The most distinctive feature of this site is an arginine, whose long, positively charged side chain offers a binder both a charge to pair with and a surface to pack against. It belongs to a plastocyanin/azurin family copper-binding protein from Halobacteria, and the binder is a nanobody. The structures and binding changes described here are computed by a model; none has been measured.

Target: MAQETVKMEEYSFDPVRKTVSPDTAVVWKNVGSASHVVDSVQFHDVADQWQLRTQVLRSGDSAVYEFSEEGIYEYYCGLQGEDMCGVVLVGDVSLSKRLPCE
Starting design: QVQLVESGGGLVQAGGSLRLSCAASGRIDEIALMGWFRQAPGKEREFVAVVFIEDNQTDYAHSVKGRFTISRDNAKNTVYLQMNSLKPEDTAVYYCAVDEDLYRMSEFDYWGQGTQVTVSS

Predicted complex (target, then binder):
Amino acid sequence: MAQETVKMEEYSFDPVRKTVSPDTAVVWKNVGSASHVVDSVQFHDVADQWQLRTQVLRSGDSAVYEFSEEGIYEYYCGLQGEDMCGVVLVGDVSLSKRLPCE
Amino acid sequence: QVQLVESGGGLVQAGGSLRLSCAASGRIDEIALMGWFRQAPGKEREFVAVVFIEDNQTDYAHSVKGRFTISRDNAKNTVYLQMNSLKPEDTAVYYCAVDEDLYRMSEFDYWGQGTQVTVSS
């Protein structure tokens, strides 16, 4: 299983847009000092519905989700709100619209 | 099983300060974090600040960081929110909340009834 990382910094996900292949585990790692929650959302109609709601992730904590199907999977930090957001692009897909945090 | 009582809200001019209090009582032994949320009319409730009971670490919403300070009275199970440099955008009902299991903030176990803060321009 491939594994890819998205960093959670003080008020941002890095990268905001992460492209992976199907059957990839994405790890959100909190590398800052502020606490975060990864919370699934559908900002755009073209994006897929999915369900992820992590516990509070303090400095050094991680959460993982395995993506099996192609799609567009949007999320945000449940503490900071939509100004801290991201997307995982699984497979040969793209999102032409802006995210709230861009 | 946990009762939360907020106080300290009111009307203040922009640039002013207020201090909110939240006293927790009842079955408080397993509280993991205490925090403040706010809800303006027509908007969703949003996170403001939290303190973790185990180590007294604090976190803030980006919009209030540097202006608001959460603190805790160790002896009284009371948290405070010192709100400085208030803006009209801070106008909301402020809710105290506690959680026993470090769940996502929208799923906090217990909530107070709220205290109104109004910031006039």
């Amino acid at each position: 299983m491939a594994q890819e990382t998205v960093k959670m910094e003080e008020y941002s996900f890095d990268p905001v847009r992460k492209t992976v292949s199907p059957d990839t585990a994405v790890v959100w790692k909190n590398v800052g000092s502020a606490s975060h929650v990864v919370d699934s959302v559908q900002f755009h109609d073209v994006a897929d519905q999915w369900q992820l709601r992590t516990q509070v992730l303090r400095s050094g904590d991680s959460a993982v989700y395995e993506f099996s199907e192609e799609g567009i999977y949007e999320y945000y930090c449940g503490l900071q709100g939509e100004d801290m957001c991201g997307v995982v692009l699984v497979g040969d897909v793209s999102l032409s619209k802006r995210l709230p945090c861009e | 099983q946990v009762q939360l009582v907020e106080s300290g809200g009111g009307l203040v001019q922009a640039g002013g300060s207020l201090r909110l209090s939240c006293a927790a009582s009842g079955r408080i032994d397993e509280i993991a974090l205490m925090g403040w949320f706010r809800q303006a009319p027509g908007k969703e409730r949003e996170f403001v600040a939290v303190v973790f009971i185990e180590d007294n670490q604090t976190d803030y919403a980006h919009s209030v960081k540097g202006r608001f300070t959460i603190s805790r009275d160790n002896a009284k199970n009371t948290v405070y929110l010192q709100m400085n440099s208030l803006k009209p955008e801070d106008t909301a009902v402020y809710y105290c909340a506690v959680d026993e299991d470090l769940y996502r903030m929208s799923e906090f176990d217990y909530w107070g009834q709220g205290t109104q803060v109004t910031v006039s321009s």

Both chains are numbered sequentially as shown, not by an antibody scheme. The arginine is target Arg58. In the starting model, binder Asp55 in CDR2 forms a salt bridge with it, while Phe52 packs on it and on target Val56. Nearby, binder Asp59 reaches target Ala34 and Ser35. From CDR3, Met105 covers target Leu79 and Glu107 pairs with target Arg53. The framework helps too: Phe47 packs on Leu79, His62 packs on target Tyr11, and the backbones of Tyr60 and His62 hydrogen-bond to target Gln80.

## Variant 1: Phe52 to Leu, Leu102 to Ala

Phe52, in CDR2, packs on target Val56 and Arg58. Leu102, in CDR3, makes only slight contact with target Gln55 and Val56. Together, the mutations are predicted to destabilize the complex severely, and the starting design stays the running best. The model no longer places the binder reliably, so no new contacts can be read. Both replacements are smaller, which probably leaves less greasy surface against Val56.

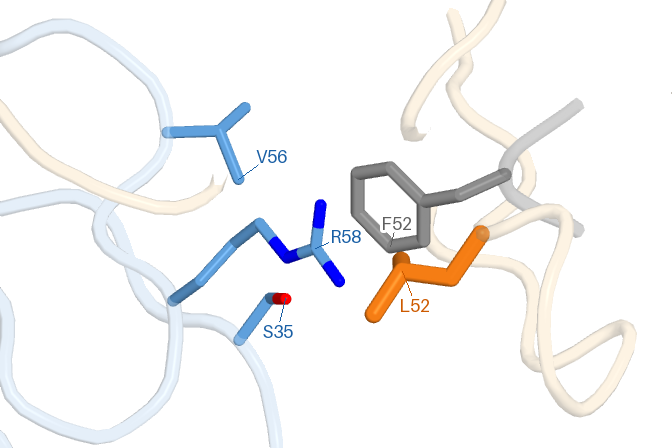
Binder mutation Phe52 to Leu near target Ser35, Val56 and Arg58, with the old side chain gray, the new one orange and the target's residues blue. Only one of the repeated predictions is pictured each time, with dashes for its possible hydrogen bonds; the discussion ignores those that don't recur across predictions.

## Variant 2: Phe52 to Ile, Met105 to Arg

Phe52 again gives up its aromatic ring beside Val56 and Arg58, and CDR3 residue Met105 loses the side chain that packs on target Leu79. The modelled interface deteriorates drastically, so the running best is unchanged. No trustworthy arrangement emerges. A likely contributor is the positive charge of Arg105, a poor match for greasy Leu79, but the two mutations cannot be separated.

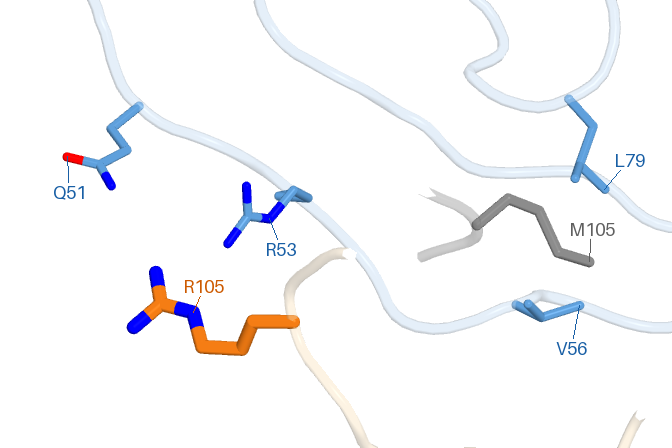
Binder mutation Met105 to Arg, laid onto the earlier design's pose, near target Gln51, Arg53, Val56 and Leu79.

## Variant 3: Ile31 to Thr

Ile31 sits in CDR1 and has no steady contact with the target. Its mutation to Thr is predicted to be harmless, with binding about level, and the running best is kept. Thr31 makes no steady contact either, which probably explains why exchanging a greasy side chain for a small polar one matters so little here.

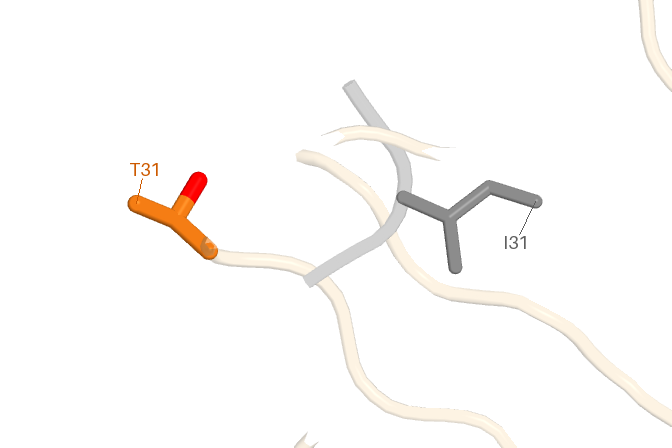
Binder mutation Ile31 to Thr, with the old binder laid onto the new pose and no target residue close enough to be drawn.

## Variant 4: Asp59 to Glu, Arg104 to Tyr

Asp59, in CDR2, packs on target Ala34 and Ser35 and hydrogen-bonds to both the side chain and the backbone of Ser35. Arg104, in CDR3, has no steady contact. This pair is predicted to bind far more weakly, and the running best stands. The model loses its grip on the binding arrangement. Glu keeps the negative charge but is longer, so it may not fit where Asp does; Tyr104 could also contribute.

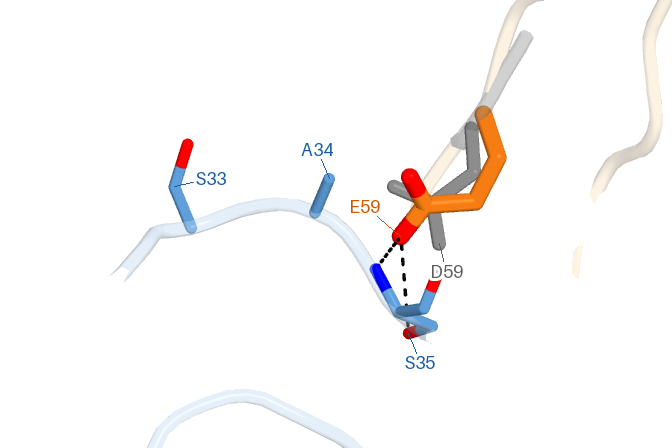
Binder mutation Asp59 to Glu near target Ser33, Ala34 and Ser35.

## Variant 5: Phe52 to Arg, Asp59 to Glu, Leu102 to Ala, Glu107 to Asn

Four contacts change at once: Phe52 on Val56 and Arg58, Asp59 on Ala34 and Ser35, Leu102's light touch on Gln55 and Val56, and Glu107's salt bridge with target Arg53. By the score, the variant is vastly inferior to the running best, which is retained. Its predicted pose is too uncertain to interpret. Arg52 probably repels target Arg58, while Asn107 has no charge to offer Arg53.

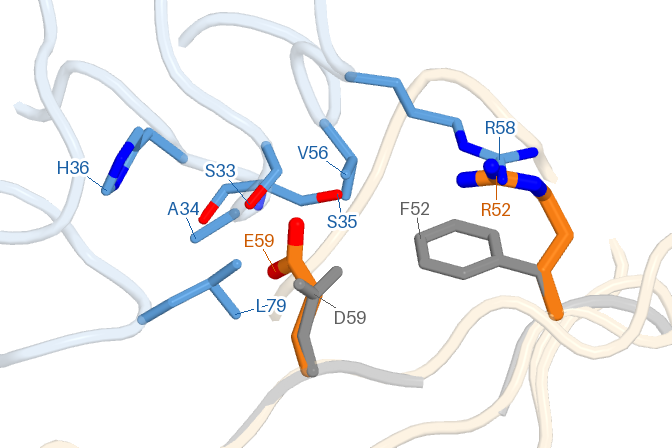
Binder mutations Asp59 to Glu and Phe52 to Arg, laid onto the earlier design's pose, near target residues including Ser35, Val56 and Arg58.

## Variant 6: Phe52 to Asp, Asp55 to Ser, Arg104 to Pro, Met105 to Ile

Here Phe52 loses its packing side chain, Asp55 its salt bridge with target Arg58, and Met105 its cover over Leu79; Arg104 has no steady contact to lose. The combination is predicted to be extremely harmful, and the running best does not move. No dependable contacts replace the old ones. Asp52 brings a negative charge, but it is probably a poor substitute for Phe against greasy Val56.

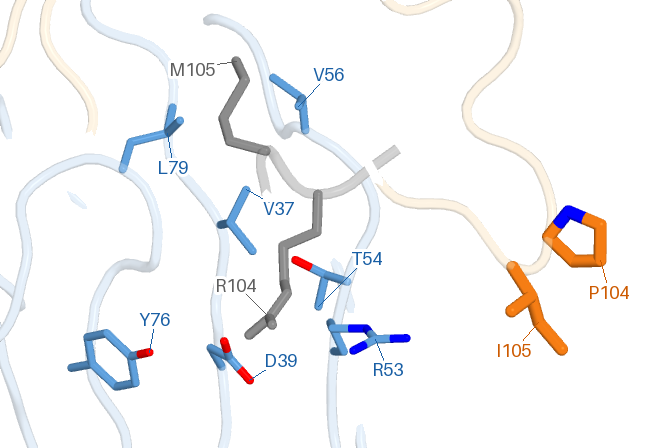
Binder mutations Met105 to Ile and Arg104 to Pro, laid onto the earlier design's pose, near target residues including Arg53, Val56 and Leu79.

## Variant 7: Phe52 to Tyr, Asp55 to Gly, Leu102 to Gln, Arg104 to Ile

Phe52 keeps an aromatic ring this time but gains a hydroxyl. Asp55 loses the side chain that pairs with Arg58, Leu102 turns polar beside Gln55 and Val56, and Arg104, without a steady contact, becomes greasy. The complex is predicted to be greatly destabilized; the running best remains. Again, the model commits to no clear pose. Removing the charge opposite Arg58 is a plausible cause, though Tyr52 is not tested alone.

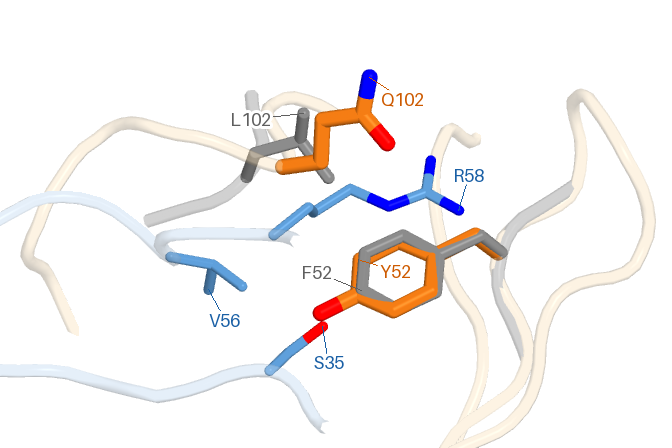
Binder mutations Phe52 to Tyr and Leu102 to Gln, laid onto the earlier design's pose, near target Ser35, Val56 and Arg58.

## Variant 8: Phe52 to Asn, Gln57 to Glu, Asp59 to Ala, Leu102 to Ser

Phe52 covers Val56 and Arg58, Gln57 only grazes Arg58, Asp59 holds Ser35, and Leu102 lightly meets Gln55 and Val56. Changing all four makes the predicted binding far weaker, leaving the running best in place. The new contacts cannot be trusted. Ala59 cannot make Asp59's side-chain hydrogen bonds to Ser35, which probably accounts for part of the loss.

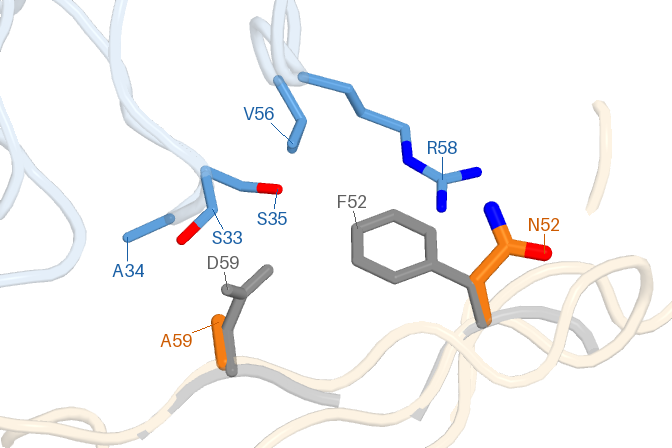
Binder mutations Asp59 to Ala and Phe52 to Asn, laid onto the earlier design's pose, near target residues including Ala34, Ser35, Val56 and Arg58.

## Variant 9: Phe52 to Ile, Asp55 to Asn, Leu102 to Asp, Tyr103 to Trp

Phe52 and Asp55 both engage target Arg58, Leu102 brushes Gln55 and Val56, and Tyr103, in CDR3, has no steady contact. Their joint replacement is predicted to be profoundly harmful, so the running best carries on. The binding pose dissolves into uncertainty. Asn55 is close to Asp in size but neutral, so it cannot form the salt bridge, a likely part of the cost.

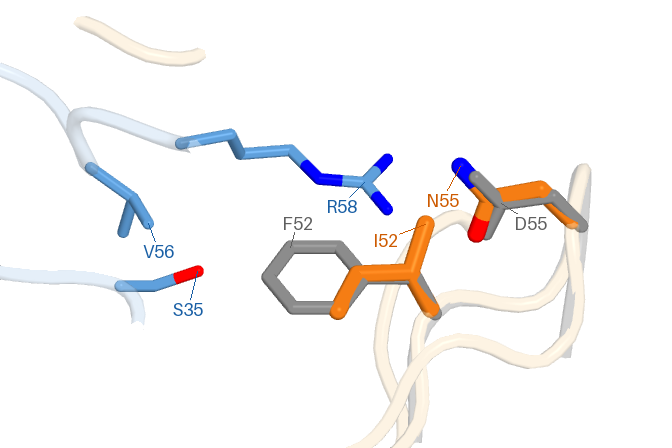
Binder mutations Phe52 to Ile and Asp55 to Asn, laid onto the earlier design's pose, near target Ser35, Val56 and Arg58.

## Variant 10: Asp55 to Thr, Asp59 to Thr, Tyr103 to Glu, Glu107 to Ala

Two CDR2 acids go, one paired with Arg58 and the other bound to Ser35. In CDR3, Tyr103 has no steady contact, while Glu107 pairs with Arg53. The modelled interface worsens enormously, and the running best persists. Nothing firm can be said about new contacts. Phe52 is intact here, so keeping it is not enough; losing the acids' negative charge is a probable reason.

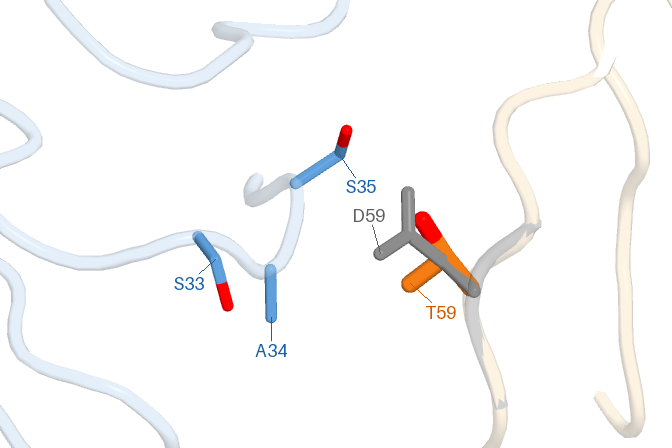
Binder mutation Asp59 to Thr, laid onto the earlier design's pose, near target Ser33, Ala34 and Ser35.

## Variant 11: Phe52 to Arg, Arg104 to Lys

Phe52 packs on Val56 and Arg58, whereas Arg104 touches nothing steadily. This pair is much inferior by the score, and the running best is still the starting design. The model finds no convincing placement. Since Lys104 preserves the positive charge, suspicion falls on Arg52, which probably repels target Arg58.

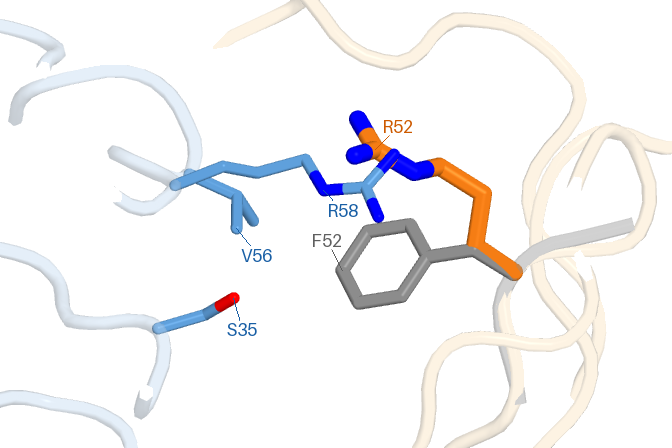
Binder mutation Phe52 to Arg, laid onto the earlier design's pose, near target Ser35, Val56 and Arg58.

## Variant 12: Asp29 to Phe, Glu107 to Asp

Asp29, in CDR1, has no steady contact; Glu107 makes the salt bridge with target Arg53. Predicted binding is essentially unchanged, so the running best holds. Neither new side chain contacts the target steadily. Asp107 is shorter than Glu, which may be why the salt bridge disappears, yet its loss costs little here.

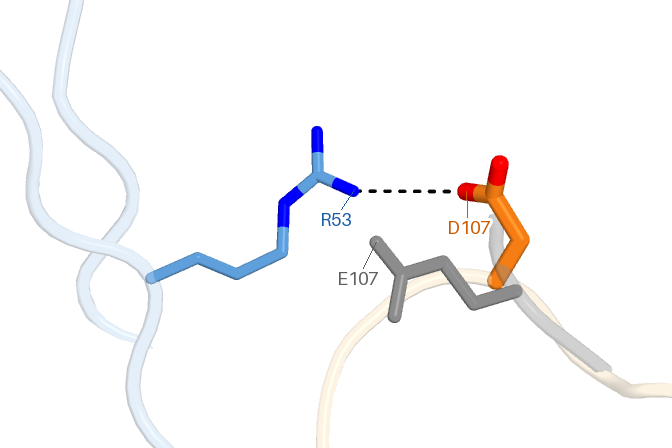
Binder mutation Glu107 to Asp near target Arg53.

## Variant 13: Arg104 to Phe

Arg104 has no steady target contact. Replacing it with Phe is predicted to be neutral, and the running best is not replaced. Phe104 does pack on target Val56 and Leu79, as a greasy aromatic side chain plausibly would, but the added contact brings no clear gain.

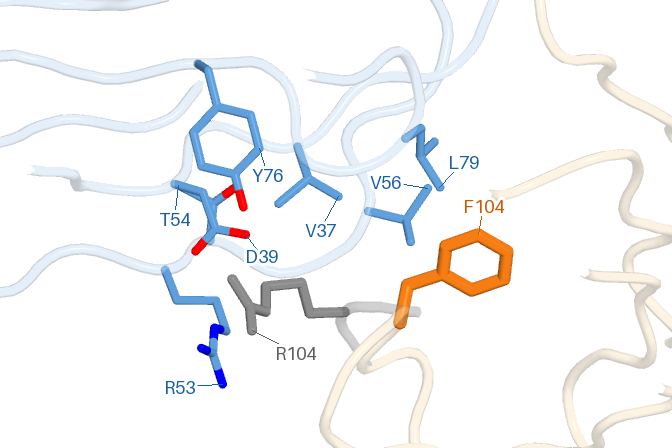
Binder mutation Arg104 to Phe near target residues including Arg53, Val56 and Leu79.

## Variant 14: Gln57 to His

Gln57, in CDR2, only grazes target Arg58. With His in its place, the binder is predicted to bind more tightly, and this variant becomes the running best. His57 now packs on Arg58, probably because its aromatic ring offers a better packing surface than Gln. As the only mutation, it earns the credit.

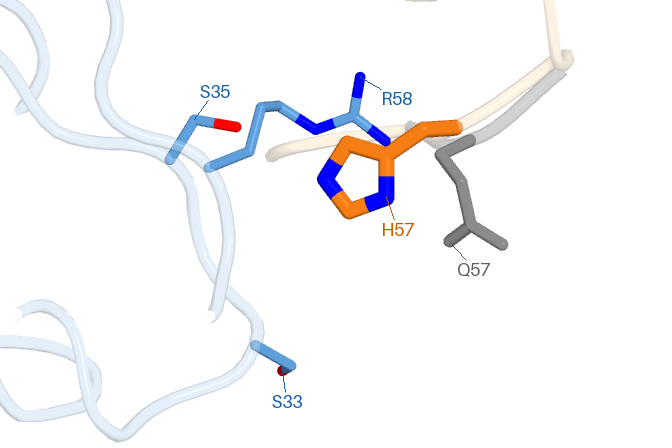
Binder mutation Gln57 to His near target Ser33, Ser35 and Arg58.

## Variant 15: Glu30 to Ser, Met105 to Gly, Ser106 to Leu, Phe108 to Leu

In the running best, Met105 packs on target Val37, Val56 and Leu79, and Ser106 grazes Arg53. Glu30, in CDR1, and Phe108, in CDR3, have no steady contacts. The combination is predicted to stabilize the complex and becomes the running best. Leu106 now packs on Leu79, a likely greasy replacement for Met105, while Gly105 keeps only light contacts. Elsewhere, Phe52 gains Ser35, His57 hydrogen-bonds to Ser33's backbone and Leu102 packs on Val56, but Tyr103 leaves Gln55. No single mutation can claim the gain.

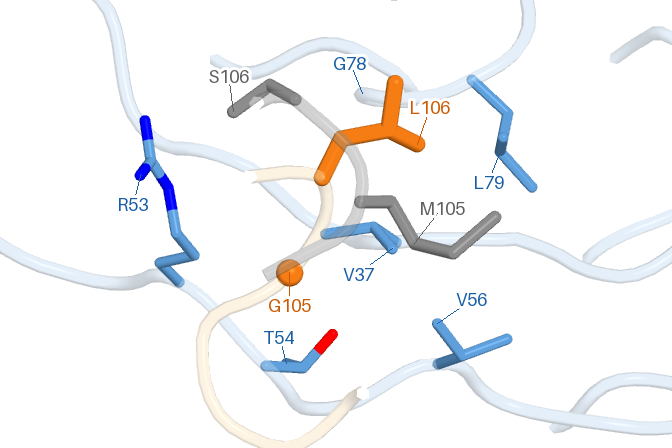
Binder mutations Met105 to Gly and Ser106 to Leu near target residues including Arg53, Val56 and Leu79.

## Variant 16: Asp59 to Met, Leu102 to Ile, Gly105 to Gln, Leu106 to Phe

Asp59 holds Ser35, Leu102 packs on Val56, Gly105 lightly meets Val37, Arg53, Thr54 and Val56, and Leu106 covers Leu79. Altering them together is predicted to be severely destabilizing, and the running best survives intact. The model offers no reliable new arrangement. Met59 is greasy and uncharged, so it probably cannot replace Asp beside Ser35.

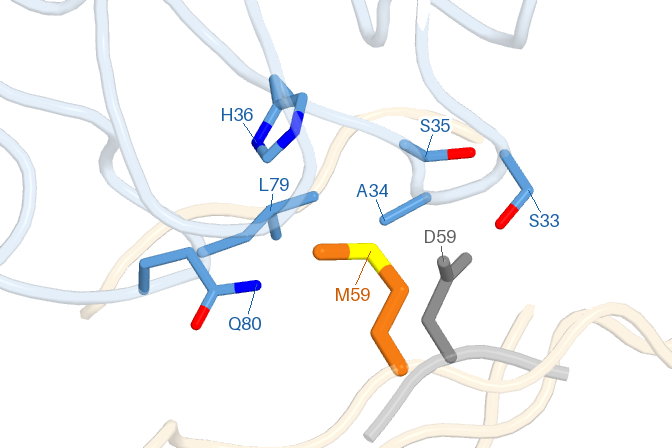
Binder mutation Asp59 to Met near target residues including Ala34, Ser35 and Leu79.

## Variant 17: Ile31 to Thr, Arg104 to Phe

Ile31 still has no steady contact, and Arg104 only grazes target Arg53. The pair is predicted to bind more weakly, so the running best stays put. Phe104 packs on Leu79, and Tyr103 gains Thr54 and Gln55. In exchange, Phe52 loses Ser35, His57 loses its hydrogen bond to Ser33's backbone, and Leu102 loses Val56. These mixed contacts do not settle the cause.

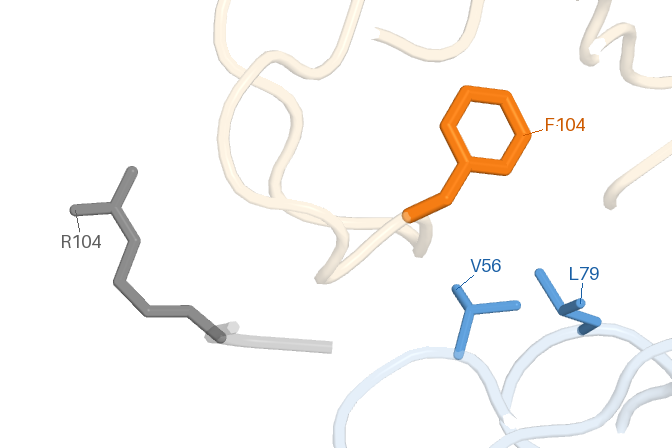
Binder mutation Arg104 to Phe, with the old binder laid onto the new pose, near target Val56 and Leu79.

## Variant 18: Asp99 to Ser, Arg104 to Phe

Asp99, in CDR3, has no steady contact, and Arg104 grazes Arg53. The modelled interface improves, and this variant becomes the running best. Phe104 lightly touches Val56 and Leu79, Leu102 packs on Gln55, and Tyr103 packs on Thr54 and Gln55. Phe52 loses Ser35, Asp59 loses Ala34, and His57 loses Ser33's backbone. Some of these shifts also appear in the previous variant, so contacts alone do not explain the gain.

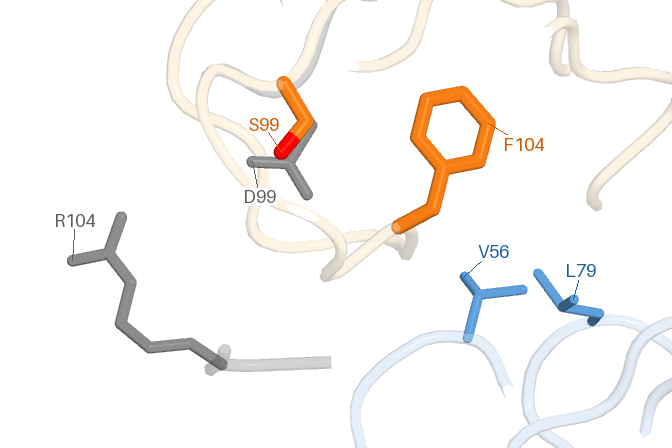
Binder mutations Arg104 to Phe and Asp99 to Ser, with the old binder laid onto the new pose, near target Val56 and Leu79.

## What this target wants from a binder

Variant 18 is the overall best, with a large predicted improvement over the starting design.

Final design: QVQLVESGGGLVQAGGSLRLSCAASGRIDSIALMGWFRQAPGKEREFVAVVFIEDNHTDYAHSVKGRFTISRDNAKNTVYLQMNSLKPEDTAVYYCAVSEDLYFGLELDYWGQGTQVTVSS

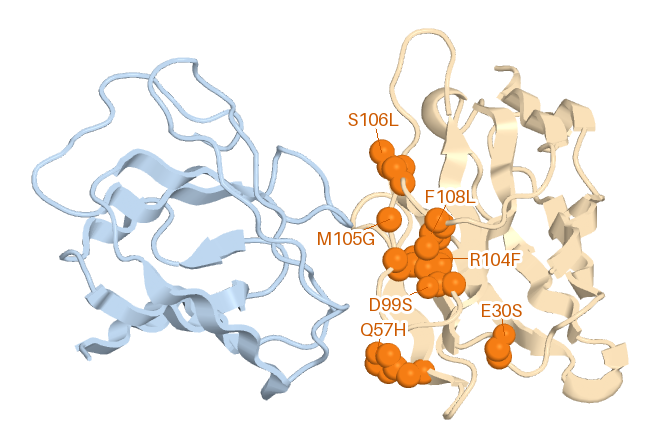
The whole final complex, with the target pale blue, the binder pale orange and the side chains that differ from the start shown as orange spheres.

The predictions favor a CDR2 built around Arg58 and Ser35. Position 52 wants Phe, packed on Val56 and Arg58; every replacement tried fails, though always alongside other mutations. Position 55 wants the negative charge of Asp for Arg58, and position 59 wants Asp for its hydrogen bonds to Ser35. Neutral replacements at either site, and the longer Glu at 59, appear only in failing combinations, so these lessons are strong hints rather than isolated proofs. Position 57 gives the cleanest lesson: His alone improves on Gln, and in the final model it both packs on and hydrogen-bonds to Arg58.

CDR3 is more adaptable. Leu102 and Tyr103 line Gln55 and its neighbors in the final model, and replacements at 102 occur only in failing combinations. Met105 can give way to Gly when Leu106 and other changes accompany it. Phe104 is neutral alone, and its value seems to depend on its partners. The Glu107 salt bridge with Arg53 looks dispensable: it is lost without cost in one variant and absent from the final model.

Framework residues Phe47, Tyr60 and His62 still support the edge near Leu79, Gln80 and Tyr11, but they are never varied, so their importance remains untested. Above all, the predictions advise against placing positive charge opposite Arg58, removing the CDR2 acids, or changing several contact residues at once.